# Minibinder substitutions against a Mesorhizobium DUF982 protein

The target is a DUF982 domain-containing protein from Mesorhizobium, and the sequence used here may be a single domain of it.

Target sequence: MGAFLPVRIAFMNLKTTSFISSVAEARAAMDAGWKNKHLHSYRKALRLLEEAQAGTCRQSVAFAAFVKAARDQDMVVSDQPSEGLKRLDALASSIYEQARQLPRSV

The site is mostly helical, with some loop residues alongside. The starting design is a minibinder of 73 residues with four helices.

Starting binder sequence: PSRREIFRRLKDIYPNLPDDAVRDFAAVLAMPPSERALDLLARAEERHARRYPGNRELQEVMLRLFEEIEDAA

Backbone model:
């Protein structure tokens, strides 16, 4: 059963999108039409999904790696971003940028 | 910024989200982006999915946070 928020994925050679909401679905999707199966993020996602199915990786961690791999290849189809999501993105970017740069977080 | 300040800013953006969920999001955002941060967010996601099934706004925020942390980690 789907354990996660469904993610809409557009694979190569398909006119429609697929909803992926579980580790099992994500693992099967790794065999579908990806633009580049040699990218580090794709290989990491495949490894973590296999580990999650074997019980040696938390399913949410493996699922997030899958989403990152799909995003790296511009395969995630998003609804139009709301004002809330835009503000959330800005907040998160500000927090993490401060952690990397001069200490303005003090 | 502190977890308390992040909580306030999140509540300003999402005044209708449950406080316990926003508190968990603030705690995760206050730590460095890492696999540990993703693990803690994943544990929070499991709790809130059970506690607040069908809350689409909550589901969207959690997925976006996964994406932000994964991208920054």
């Amino acid at each position: 059963m789907g354990a996660f928020l469904p993610v809409r994925i557009a694979f190569m050679n398909l006119k429609t999108t697929s909803f992926i909401s579980s580790v099992a679905e994500a693992r099967a999707a790794m065999d579908a039409g990806w633009k580049n199966k040699h990218l580090h993020s794709y290989r990491k996602a495949l490894r973590l999904l296999e580990e999650a199915q074997a019980g040696t990786c938390r399913q949410s961690v493996a699922f997030a790696a899958f989403v990152k791999a799909a995003r790296d290849q511009d395969m995630v189809v998003s609804d139009q971003p709301s004002e809330g999501l835009k503000r959330l993105d800005a907040l998160a970017s500000s927090i993490y940028e401060q952690a990397r740069q001069l200490p303005r977080s003090v | 910024p502190s977890r308390r300040e992040i909580f306030r800013r999140l509540k300003d953006i999402y005044p209708n989200l449950p406080d316990d969920a926003v508190r968990d999001f603030a705690a995760v955002l206050a730590m460095p982006p890492s696999e540990r941060a993703l693990d803690l967010l994943a544990r929070a996601e499991e709790r809130h999915a059970r506690r607040y099934p069908g809350n689409r706004e909550l589901q969207e925020v959690m997925l976006r946070l996964f994406e932000e942390i994964e991208d920054a980690a």

Binder helix 1, its following loop and L29 of helix 2 meet the largely hydrophobic target stretch from G84 to Y96. Binder helix 4 spans that stretch and the target helix carrying S60, A64 and R71, while helix 3 lies beside target R58.

Every structure and binding outcome here comes from computation rather than experiment. Each variant carries two substitutions and is compared with the incumbent, the best design up to that point.

## Helix 4 and the polar contacts around it

I13Y in helix 1 with E67K in helix 4 is expected to weaken binding. In the starting design, binder I13 rests against target G84 and R87, and binder E67 touches target V67 and forms a salt bridge with R71. The variant cannot be placed reliably on the target, so its contacts are unknown. Lysine may repel the arginine, or tyrosine may be too bulky. The starting design stays.

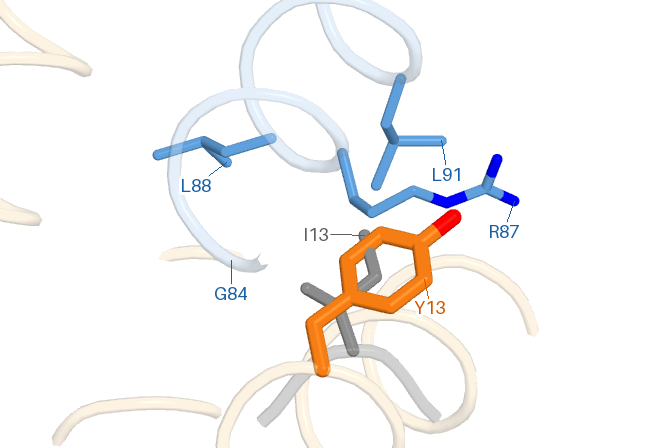
I13Y beside target G84, R87, L88 and L91, with the old side chain gray, the new one orange and target residues blue. Each close-up shows one of several predicted models, with close polar atoms joined by dashes; some don't hold up in repeat predictions, and the text doesn't count them.

The binder with L63E and E68M, both in helix 4, should bind about as avidly as the incumbent in the model. Binder position 63 leaves target V67 for F4 and L5, forming a hydrogen bond to the L5 backbone. Methionine at 68 removes a negative charge next to target D89 and adds contact with L88. However, binder F66 loses target A64, and binder R64 packs less against D89. Gains and losses may cancel, and neither substitution is kept.

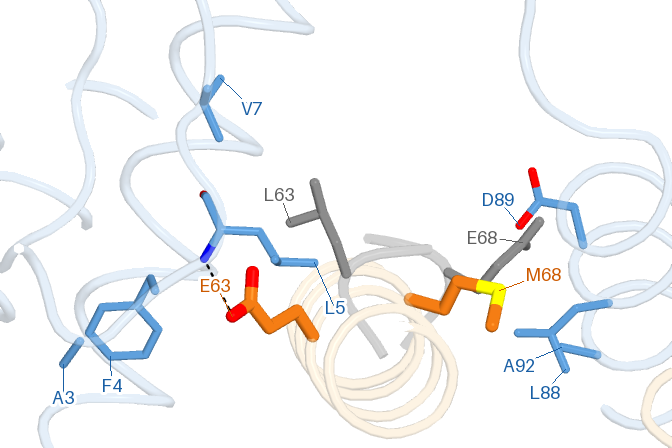
E68M and L63E with target F4, L5, L88, D89 and A92.

The predicted effect of M62Y with E68R, again in helix 4, is strongly favorable. Binder M62 has no lasting target contact, whereas tyrosine lies against target S60 and A64 and hydrogen-bonds to the S60 backbone. Arginine at 68 still touches target A92 and turns the like-charge pairing with D89 into a salt bridge. Both changes make chemical sense, although their shares cannot be separated. This variant becomes the incumbent.

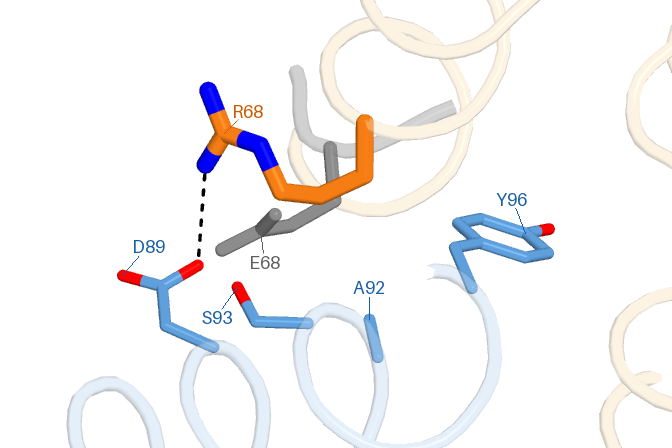
E68R with target D89, A92, S93 and Y96.

Relative to the incumbent, E46D in helix 3 with V61P in helix 4 seems to leave predicted complex formation unaffected. The shorter aspartate loses the salt bridge from binder E46 to target R58, and proline only grazes target L88, where valine sits snugly. Binder E60 gains a hydrogen bond to target S82 and Y62 gains one to the target V61 backbone, which may compensate. The incumbent stands.

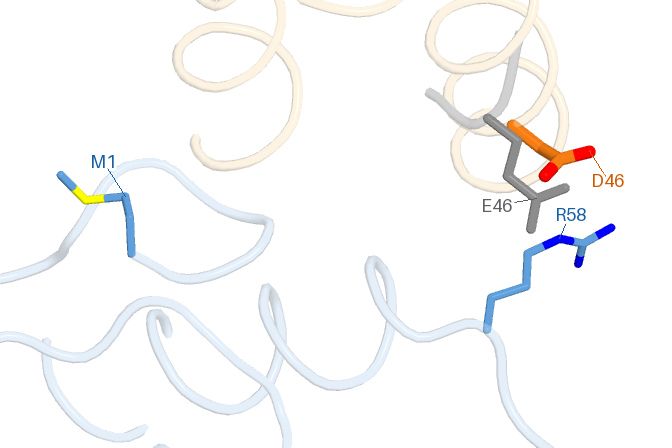
E46D near target M1 and R58.

D12S in helix 1 with A44I in helix 3 probably makes a better binder, according to the prediction. Serine replaces the salt bridge to target R87 with a hydrogen bond, and binder position 44 has no consistent target contact as either residue. The contacts do not explain the gain, though isoleucine might improve the binder's internal packing. Both substitutions are carried forward.

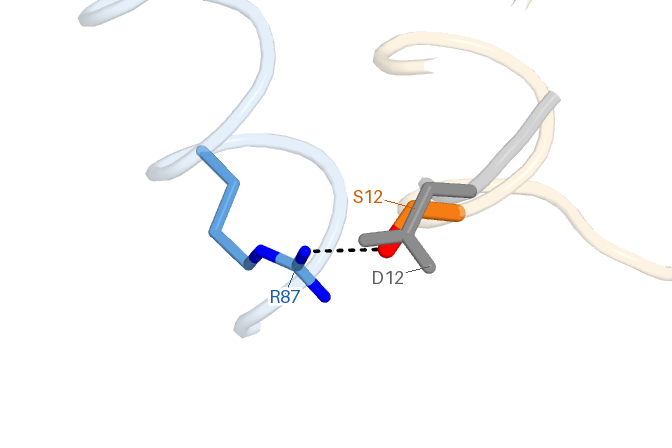
D12S beside target R87.

## Around target D89, Y96 and A64

V28I in helix 2 with R68M in helix 4 is expected to weaken binding. Binder position 28 only brushes target Y96 in either form. Methionine retains contact with target D89 and A92 but cannot form the salt bridge, which is the likelier cause. Since methionine also brings no net gain in the earlier variant where it replaces glutamate, removing repulsion appears insufficient here without adding attraction. The incumbent is retained.

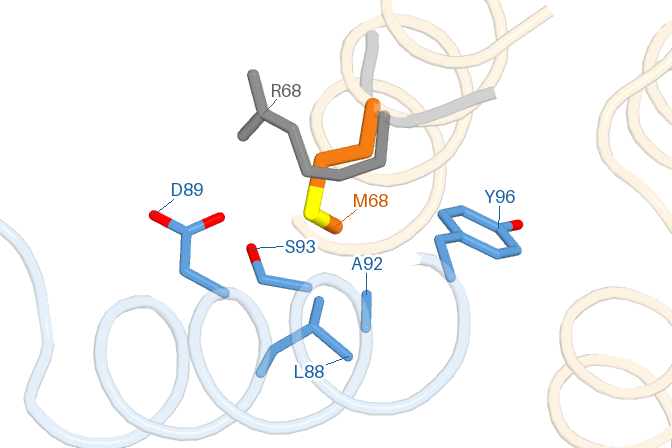
R68M with target L88, D89, A92, S93 and Y96.

With E60K and F66N in helix 4, the binder is predicted to hold the target less avidly than the incumbent does. Binder position 60 touches target L5 with either charge. Binder F66 covers target A64, A65 and K68, while asparagine reaches only A64. A small polar amide may be a poor cover for this alanine patch, though the charge reversal could also contribute. Neither is adopted.

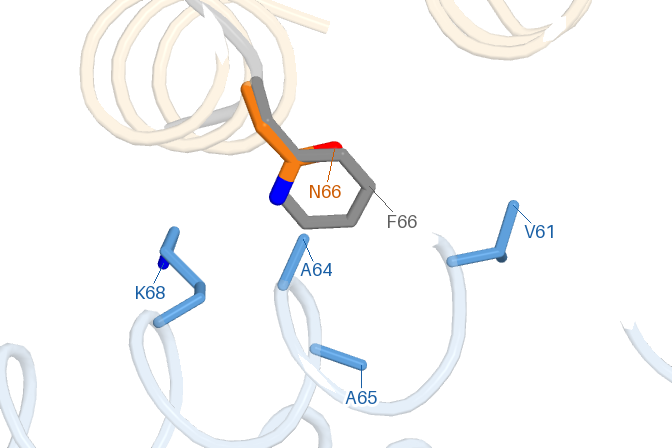
F66N with target V61, A64, A65 and K68.

For L65F with R68Y, both in helix 4, the computed effect on binding is unfavorable. Phenylalanine makes firmer contact with target L88 than leucine does. Tyrosine spreads over target L88, D89, A92 and Y96 and hydrogen-bonds to D89, but the salt bridge is gone, as is the hydrogen bond from binder Y14 to the target G84 backbone. Broader contact apparently does not replace charge pairing, and the variant is dropped.

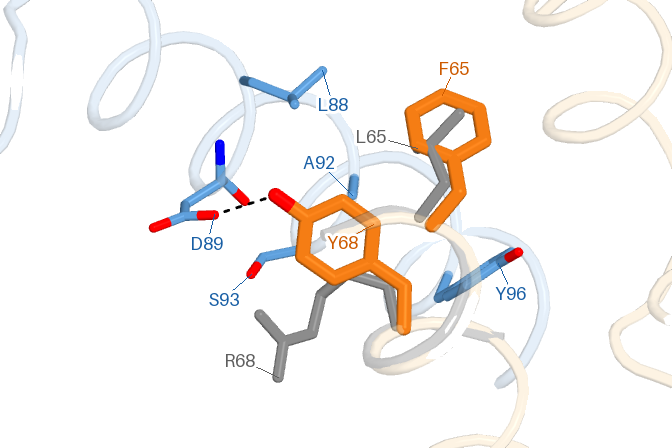
R68Y and L65F with target L88, D89, A92 and Y96.

Relative to the incumbent, I6L in helix 1 with L29N in helix 2 seems to strongly disfavor complex formation in the model. Binder position 6 stays on target I95, although binder P1 loses that contact. L29 lies against target A92, I95 and Y96, while asparagine keeps I95 and only hydrogen-bonds to Y96. Burying a polar amide on this hydrophobic patch probably costs more than the bond repays. Both substitutions are discarded.

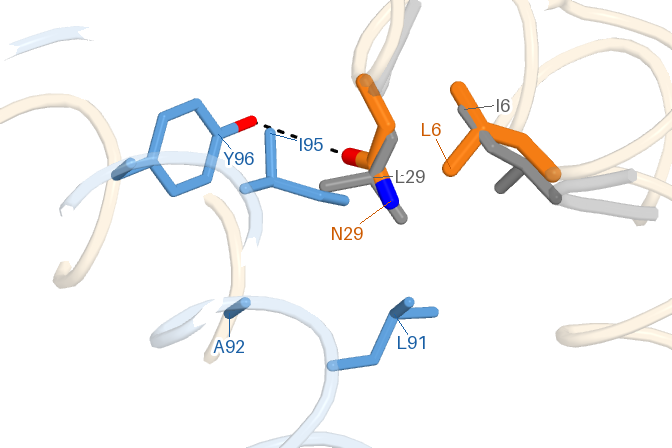
L29N and I6L with target L91, A92, I95 and Y96.

## The target's N terminus and the face from S60 to R71

F66R with E67A in helix 4 is predicted to be a much worse binder. Arginine touches target V61 and A64 but gives up A65 and K68. Alanine loses the salt bridge to target R71, and the one between binder E70 and target K44 also disappears. Adding positive charge while removing an acid plausibly suits this basic region badly. The incumbent stays.

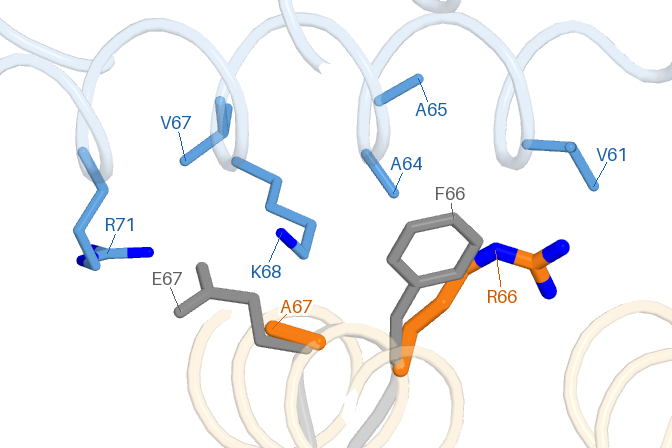
F66R and E67A with target V61, A64, A65, K68 and R71.

E45F in helix 3 with F66H in helix 4 is expected to improve binding. Binder E45 hydrogen-bonds to target S60, whereas phenylalanine packs against S60 and the hydrophobic M1 and F4. Binder E46 takes over the hydrogen bond to S60, and binder D39 gains a salt bridge with target R58. Histidine keeps only target A64 from the F66 contacts. The added helix 3 contacts may explain the gain, but neither substitution is tested alone. This is the new incumbent.

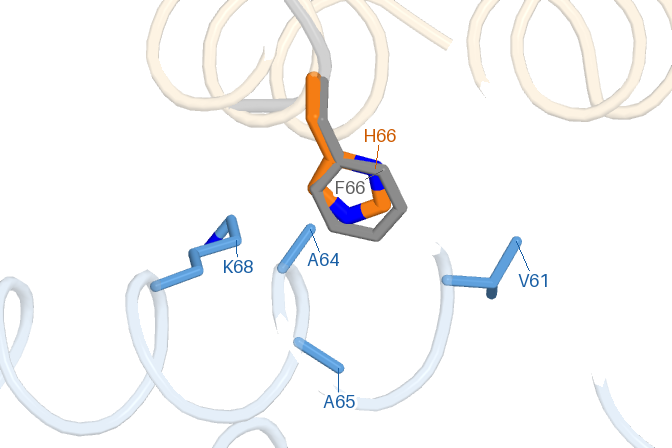
F66H with target V61, A64, A65 and K68.

The binder with A49I in helix 3 and H66L in helix 4 should, by prediction, bind far less avidly than the incumbent. Binder A49 touches target M1 and H66 touches target A64, but the variant has no dependable bound structure to compare. Isoleucine may crowd M1, or leucine may fit the alanine patch less well than a flat ring. Neither is kept.

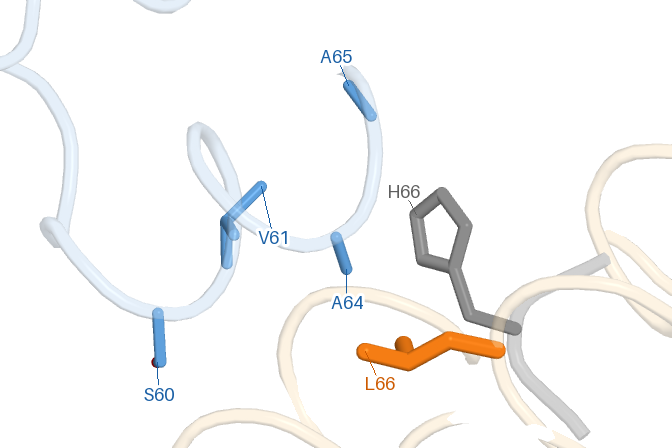
H66L with target S60, V61, A64 and A65.

The modelled effect of Y14F, in the loop after helix 1, with F45H in helix 3 is essentially null. Without its hydroxyl, binder position 14 loses the hydrogen bond to the target G84 backbone but still rests on G84 and L88. Histidine at 45 loses target M1 and only skims F4 and S60. Neither that hydrogen bond nor the close F45 packing appears essential, which cautions against crediting F45 alone for the earlier gain. The incumbent remains.

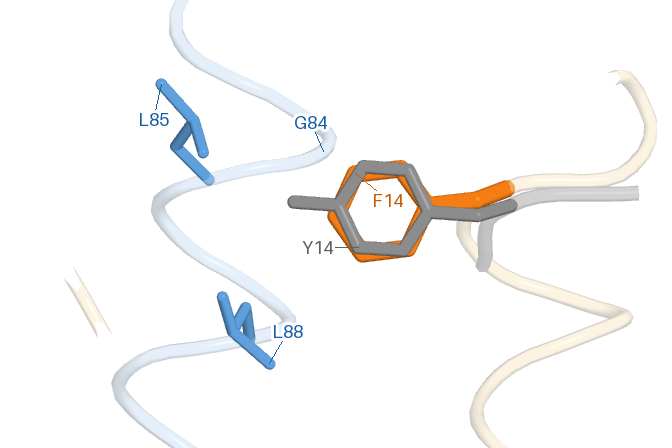
Y14F with target G84, L85 and L88.

Relative to the incumbent, V61F with H66I in helix 4 is predicted to strongly disfavor complex formation. The substituted residues keep their partners, target L88 and A64 respectively. Around them, binder Y62 loses target A64, L65 loses target L88 and A49 loses target M1. The bulkier phenylalanine or the branched isoleucine may disturb how helix 4 sits, and the variant is set aside.

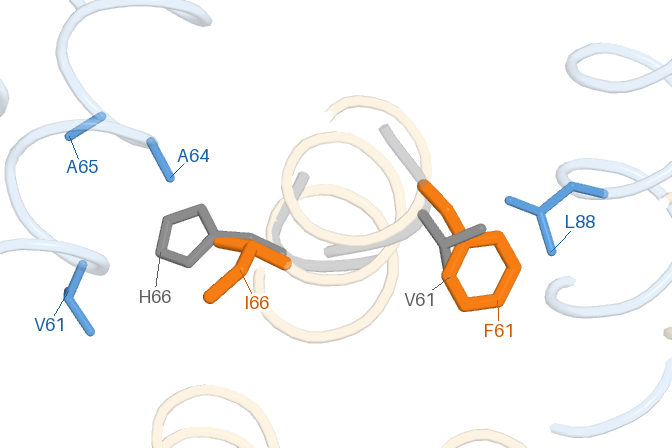
H66I and V61F with target V61, A64, A65 and L88.

H66Y with E67Q in helix 4 is probably a neutral change for predicted binding. Tyrosine covers target A64 and adds A65. Glutamine stays against target K68 and R71, exchanging the R71 salt bridge for a hydrogen bond, while binder E70 gains a salt bridge with K68. The result suggests that position 66 accepts several aromatic rings and that 67 can manage with a neutral hydrogen-bonding group. The incumbent is unchanged.

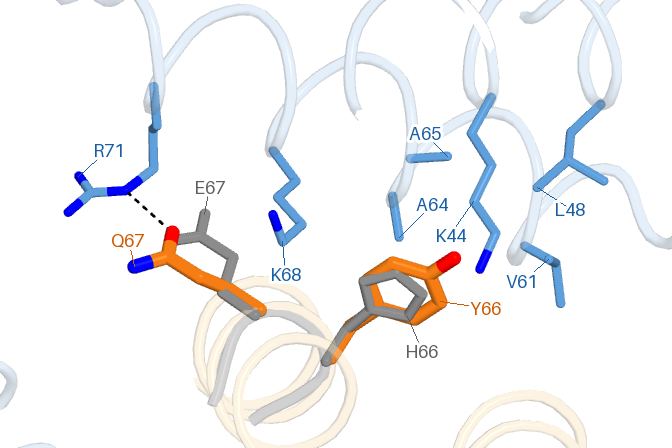
H66Y and E67Q with target K44, A64, A65, K68 and R71.

## Contacts at target Y96 and V67

L29F in helix 2 with E60D in helix 4 is expected to weaken binding greatly. Phenylalanine keeps target A92 and I95 but trades Y96 for L88, and binder F45 and A49 both lose target M1. Binder position 60 makes only glancing contact before and after. Together with L29N, this suggests that position 29 needs the shape of leucine as well as its hydrophobicity. Neither substitution is retained.

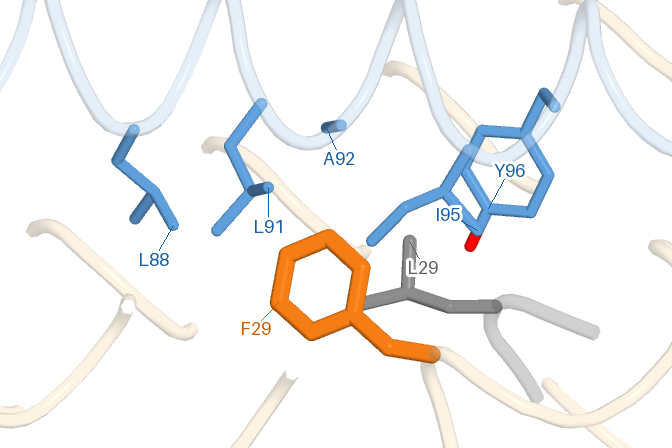
L29F with target L88, L91, A92, I95 and Y96.

With R50L in helix 3 and L63E in helix 4, the modelled binder should bind far less avidly than the incumbent. Binder position 50 loses only a faint contact with target M1. Glutamate at 63 gives up target A64 and remains against the nonpolar V67, where burying a charge could be costly. In the earlier, neutral L63E variant, it instead finds a backbone hydrogen bond at target L5, so its effect may depend on context. R50L could also contribute, and the incumbent stands.

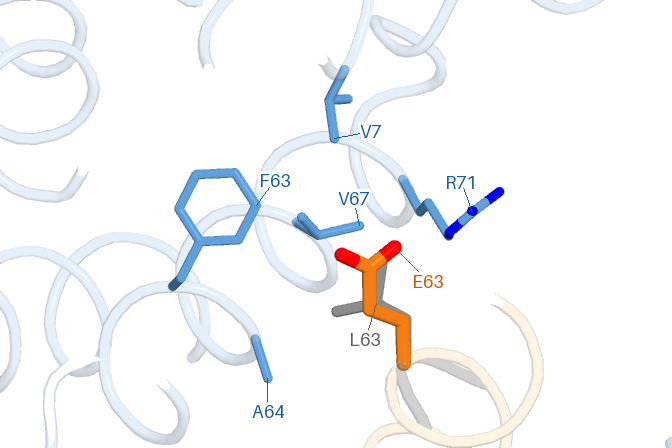
L63E with target V7, F63, A64, V67 and R71.

## The interface as a whole

The best design carries D12S, A44I, E45F, M62Y, F66H and E68R. It is predicted to bind far better than the starting design, and its interface is modelled with confidence.

Final binder sequence: PSRREIFRRLKSIYPNLPDDAVRDFAAVLAMPPSERALDLLARIFERHARRYPGNRELQEVYLRLHERIEDAA

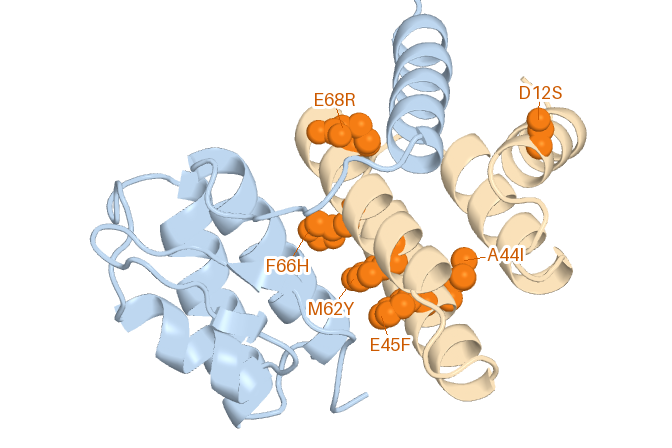
The final complex, with the target pale blue, the binder pale orange and side chains that differ from the start as orange spheres.

The predictions favor nonpolar cover for target L88, L91, A92, I95 and Y96, supplied by binder residues including I6, L10, Y14, L29, V61 and I69. Leucine is preferred at 29 over both asparagine and phenylalanine. Against target S60 and A64, the favored binder residues are tyrosine at 62, leucine at 63 and an aromatic ring at 66, whether histidine, phenylalanine or tyrosine. Phenylalanine at binder 45 extends the interface to target M1 and F4, though histidine appears tolerable.

Among polar contacts, the predictions favor arginine at binder 68 opposite target D89, and glutamate or glutamine at 67 opposite target R71. Salt bridges from binder 12 and 46 appear dispensable. With the caveat that all substitutions come in pairs, they argue against losing the positive charge at 68, lysine or alanine at 67, non-aromatic residues at 66, and extra bulk at 13, 49 or 61.